Mutations in a nanobody directed at a HigB family toxin

The target is a type II toxin-antitoxin system HigB family toxin from Cytophagales.

Target sequence: MKRIISKKTLIDFANKHASSKQVLELWYDDVKSAKWINFNDIIYDYPSADVLNNHRVCFNIGGNKFRLIATINFRFSTVRINFIGTHAEYDKIKNASTIEKY

Starting nanobody, numbered sequentially along the chain: QVQLVESGGGLAQAGGSLRLSCAASGRTDSISVYAWFRQPPGKEREFVAAGFWSDGSTYYADSVKGRFTISRDNAKNTVYLQMNSLKPEDTAVYYCAAGNSDRIRDPRKYKYWGQGTQVTVSS

Every structure and every verdict on binding below comes from prediction rather than measurement.

(1) Mutating binder serine 101 to threonine and lysine 109 to tyrosine, both in CDR3, is disfavored by the calculation relative to the starting design. Originally, Ser101 grazes target Asp30 and Lys109 forms a salt bridge with it. The variant cannot be placed reliably on the target. Loss of the charge pair is a plausible cause, but the mutations are not tested separately. The starting sequence remains the working design.

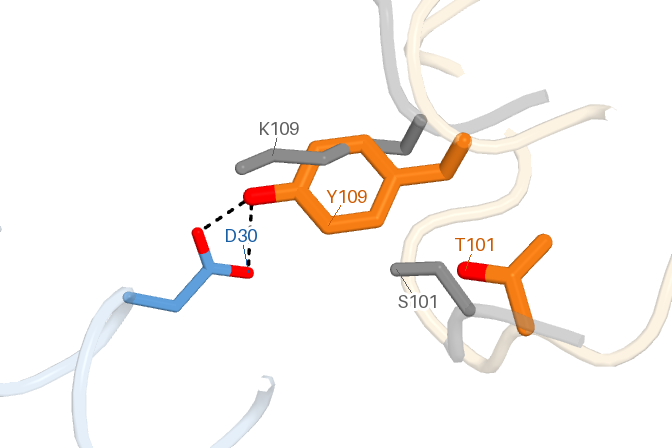
Serine 101 to threonine and lysine 109 to tyrosine beside target Asp30, with old side chains gray, new ones orange and target residues blue. The close-ups each come from a single predicted structure, whose polar contacts are dashed; the discussion ignores those that don't recur across predictions.

(2) Asparagine 100 to isoleucine, in CDR3, is strongly favored. The polar asparagine only brushes target Val23, whereas isoleucine rests against Gln22 and Leu26 on a target helix. A branched hydrocarbon probably suits this surface because it covers exposed nonpolar atoms without burying an amide. Ile100 enters the working design.

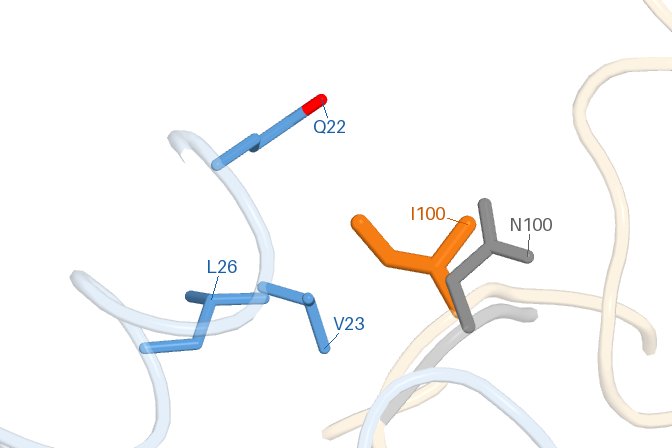
Asparagine 100 to isoleucine, with target Gln22, Val23 and Leu26.

(3) With serine 101 changed to methionine, the variant is disfavored. The longer side chain reaches target Leu26 and Asp30, while binder Ile100 gains target Val23 and binder Arg103 gains a salt bridge to Asp30. However, binder Phe52 and Tyr59 lose target Gly63 and Ser48, respectively, and binder Asp55 loses its hydrogen bond to target Asn64. These losses along the target's loops may outweigh the gains on its helix.

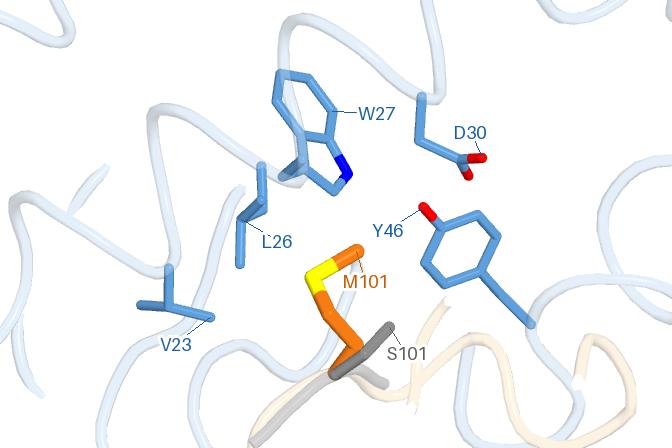
Serine 101 to methionine, near target Leu26, Trp27 and Asp30.

(4) Valine 33 to leucine, in CDR1, combined with serine 101 to methionine, is disfavored. Neither residue at position 33 makes a lasting target contact. Met101 lies against target Leu26, Asp30 and Tyr46, and the nanobody shifts. Binder Asp102 gains a hydrogen bond to target Ser48, but binder Ser54 and Asp55 lose theirs to target Gly63 and Asn64. Leucine does not rescue the methionine variant, and neither mutation is kept.

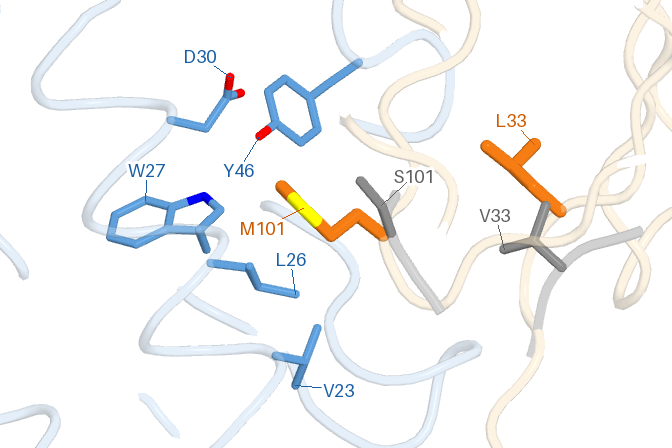
Valine 33 to leucine and serine 101 to methionine, with target Leu26, Asp30 and Tyr46.

(5) For aspartate 102 to glutamate, in CDR3, the calculation is unfavorable. Both acids touch target Tyr46 and Ile61 and hydrogen-bond to the backbone of target Gly62 and Gly63. Glutamate also reaches target Asn60, but binder Phe52 loses Gly63. Because the charge is unchanged, the likelier problem is that the extra methylene fits this loop less well.

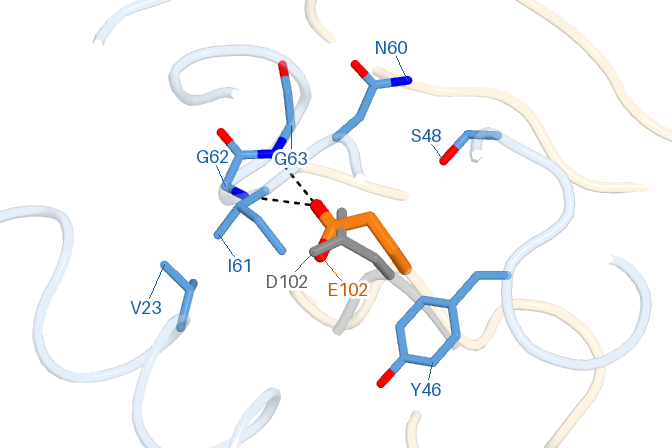
Aspartate 102 to glutamate, among target Tyr46, Asn60, Ile61, Gly62 and Gly63.

(6) Arginine 105 to tryptophan, in CDR3, is strongly disfavored. Arginine lies along target Tyr44 and Pro47 and hydrogen-bonds to the Tyr44 backbone. With tryptophan, no dependable binding arrangement emerges. The rigid indole presumably cannot reproduce the reach and hydrogen-bonding geometry of the flexible arginine.

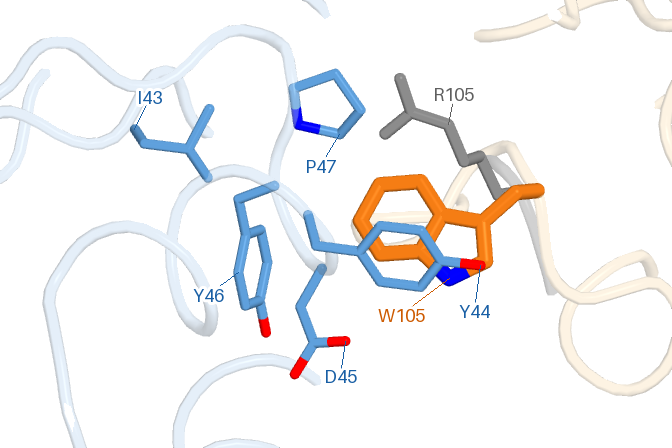
Arginine 105 to tryptophan, overlaid on the earlier design's pose near target Tyr44 and Pro47.

(7) Pairing aspartate 102 to glutamate with isoleucine 104 to valine is disfavored. Glu102 makes the same contacts as in variant 5, and the smaller Val104, also in CDR3, still meets target Pro47. Binder Arg105 loses that proline, and binder Phe52 again loses target Gly63. Since glutamate alone is already disfavored, the contribution of valine is unclear.

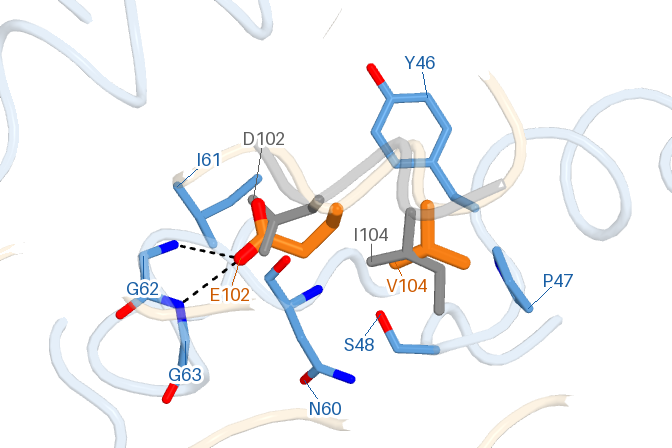
Aspartate 102 to glutamate and isoleucine 104 to valine, with target Tyr46, Pro47 and Asn60 through Gly63.

(8) Serine 101 to methionine together with lysine 111 to glutamine is favored by the calculation. Lys111, in CDR3, has no stable target contact, whereas Gln111 and Met101 both settle against target Leu26. Binder Phe52 trades target Gly63 for Pro47 and binder Asp102 hydrogen-bonds to target Ser48, while binder Ser54 and Asp55 lose their hydrogen bonds to the target. Comparison with variant 3 shows that glutamine tips the balance when methionine is present, perhaps because a neutral side chain sits beside leucine more readily than a charged one. Both mutations join Ile100 in the working design.

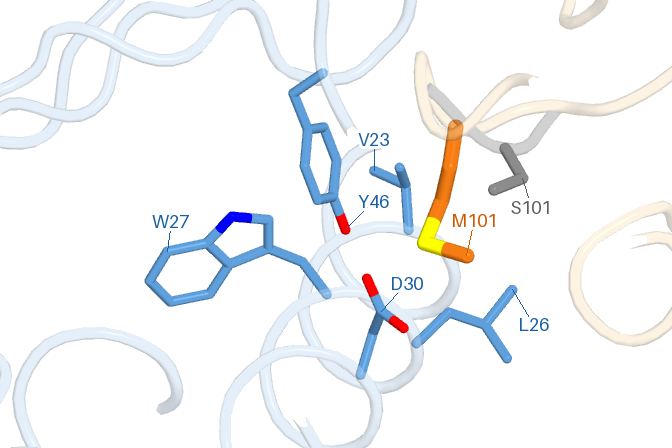
Serine 101 to methionine, facing target Val23, Leu26 and Asp30.

(9) Returning isoleucine 100 to asparagine is strongly disfavored. Isoleucine now spans target Gln22, Val23 and Leu26, and without it the nanobody's placement becomes uncertain. Met101 and Gln111 apparently cannot substitute for this nonpolar contact.

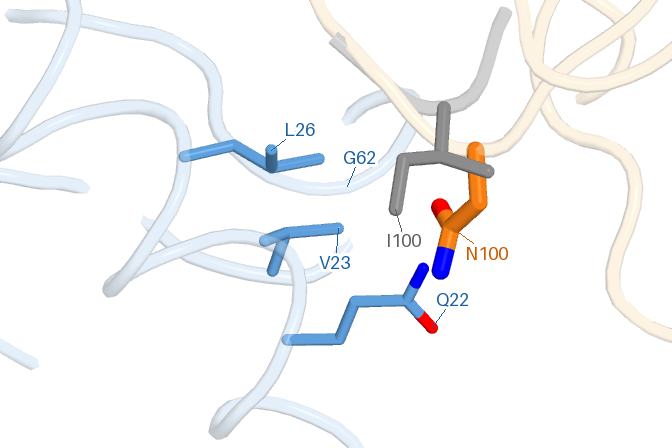
Isoleucine 100 to asparagine, with target Gln22, Val23, Leu26 and Gly62.

(10) When isoleucine 100 is mutated to threonine, the calculation strongly disfavors the result. Close packing on the target helix gives way to glancing contact with target Val23, Leu26 and Gly62. Threonine is branched like isoleucine but smaller and more polar, suggesting that this site needs nonpolar bulk.

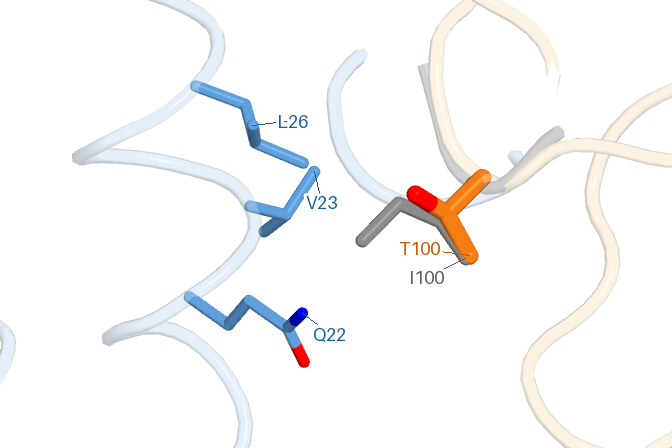
Isoleucine 100 to threonine, beside target Gln22, Val23 and Leu26.

(11) Phenylalanine 52 to valine, in CDR2, with arginine 105 to tyrosine, is disfavored. Phenylalanine covers target Pro47 and Ser48, while the shorter valine holds no persistent contact. Tyr105 still touches target Tyr44 but lacks arginine's hydrogen bond to its backbone. The backbone hydrogen bond between binder Ile104 and target Asp45 also disappears. Either mutation could be responsible.

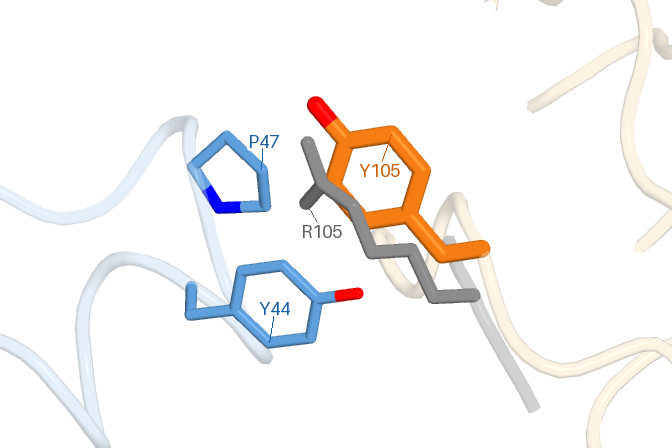
Arginine 105 to tyrosine, with target Tyr44 and Pro47.

(12) Arginine 103 to tyrosine, in CDR3, is disfavored by a wide margin. Both side chains contact target Asp30, Asp45 and Tyr46, but arginine forms salt bridges with the aspartates, whereas tyrosine offers a hydrogen bond to Asp45. Binder Ile104 also loses its backbone bond to Asp45. This acidic patch appears to need a positive charge as well as packing.

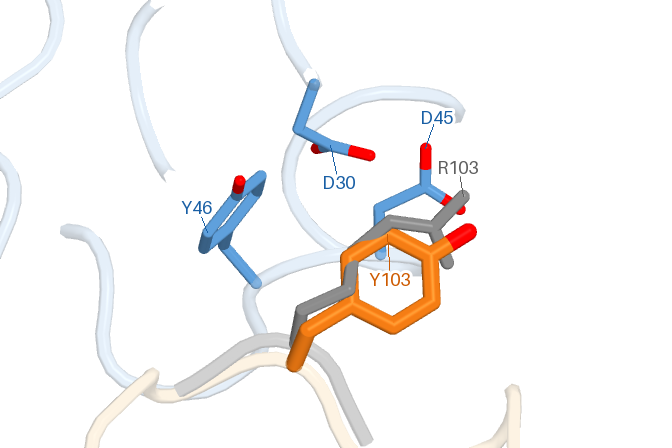
Arginine 103 to tyrosine, among target Asp30, Asp45 and Tyr46.

(13) The variant carrying methionine 101 to serine and isoleucine 104 to valine is strongly disfavored. Serine gives up target Leu26 and only skims Asp30. Valine keeps target Pro47 but loses the backbone hydrogen bond to target Asp45. Earlier CDR2 contacts with target Gly63 and Asn64 return, while binder Phe52 releases Pro47 and binder Asp102 releases target Ser48. The penalty cannot be assigned to either mutation alone.

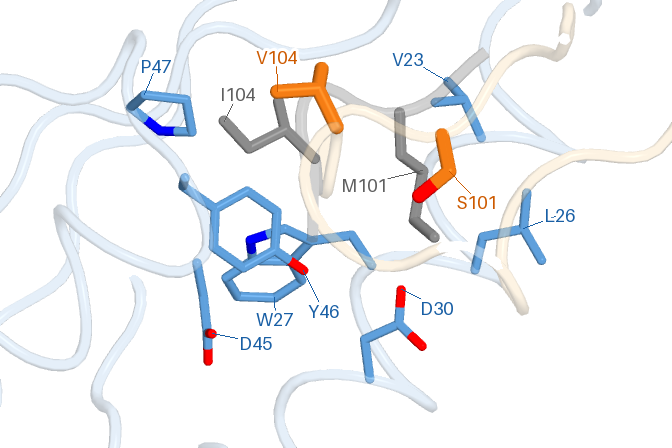
Methionine 101 to serine and isoleucine 104 to valine, with target Leu26, Asp30, Asp45 and Pro47.

(14) Glycine 99 to serine, in CDR3, is favored. Neither residue engages the target consistently, and binder Asp102 loses its packing against target Ser48, so the contacts do not explain the gain. Serine might restrain the loop, since its backbone is less flexible than glycine's. Ser99 is added to the working design.

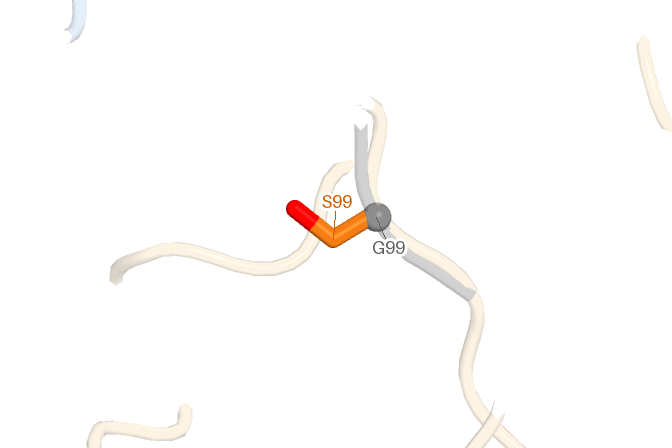
Glycine 99 to serine, with no target residue near enough to draw.

(15) Isoleucine 100 to asparagine, now beside Ser99, is strongly disfavored. Asparagine retains target Val23 but loses Gln22 and Leu26. The preference for isoleucine thus holds in every background examined, consistent with a need for nonpolar coverage of the helix.

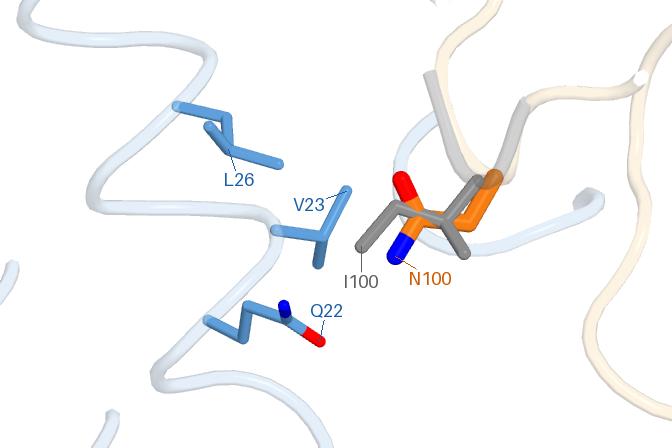
Isoleucine 100 to asparagine, near target Gln22, Val23 and Leu26.

(16) Changing phenylalanine 52 to tryptophan is heavily disfavored by the calculation. The larger ring keeps target Ser48 but loses Pro47, and the backbone bond between binder Ile104 and target Asp45 breaks. New contacts, including a hydrogen bond from the backbone of binder Asp29 to target Lys65, do not compensate. The indole may be too bulky to let CDR3 sit as before.

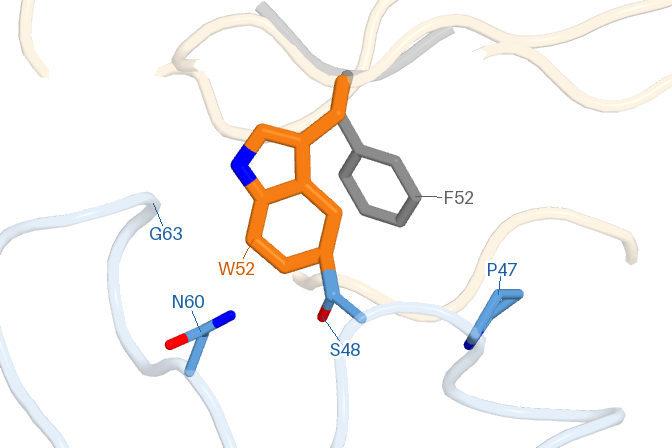
Phenylalanine 52 to tryptophan, with target Pro47, Ser48, Asn60 and Gly63.

The best design overall is variant 14, which carries Ser99, Ile100, Met101 and Gln111. It is strongly favored over the starting nanobody, and its interface is predicted with confidence.

Final sequence: QVQLVESGGGLAQAGGSLRLSCAASGRTDSISVYAWFRQPPGKEREFVAAGFWSDGSTYYADSVKGRFTISRDNAKNTVYLQMNSLKPEDTAVYYCAASIMDRIRDPRKYQYWGQGTQVTVSS

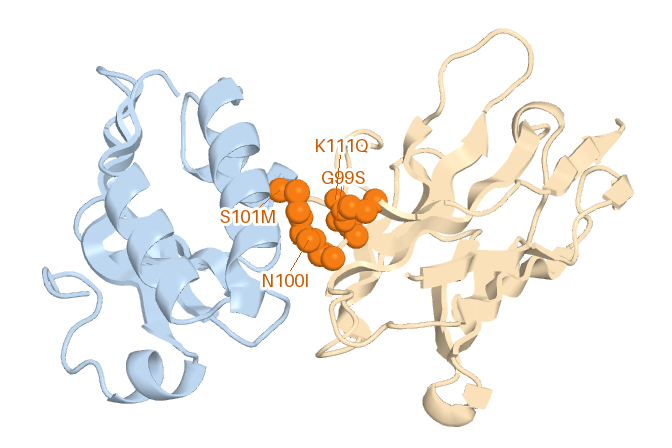
The final complex, with the target pale blue, the binder pale orange and side chains that differ from the start as orange spheres.

Against this target, the predictions favor an interface carried mainly by CDR3. The target helix bearing Gln22, Val23 and Leu26 calls for nonpolar bulk, above all isoleucine at binder position 100. Binder Met101 is favored when accompanied by neutral Gln111, and serine is preferred to glycine at 99. The target's acidic patch suits positive side chains, with binder Arg103 pairing with target Asp30 and Asp45, and binder Lys109 with Asp30.

Along the target segment from Tyr44 to Ser48, the favored binder places a short acid at 102 to hydrogen-bond with Ser48, isoleucine at 104 against Pro47 with its backbone bonded to Asp45, and arginine at 105 to reach the Tyr44 backbone. Binder Phe52 and Tyr59 add aromatic cover over Pro47. The predictions argue against small polar residues at 100, a longer acid at 102, tyrosine in place of the charge at 103, and tryptophan at 52 or 105.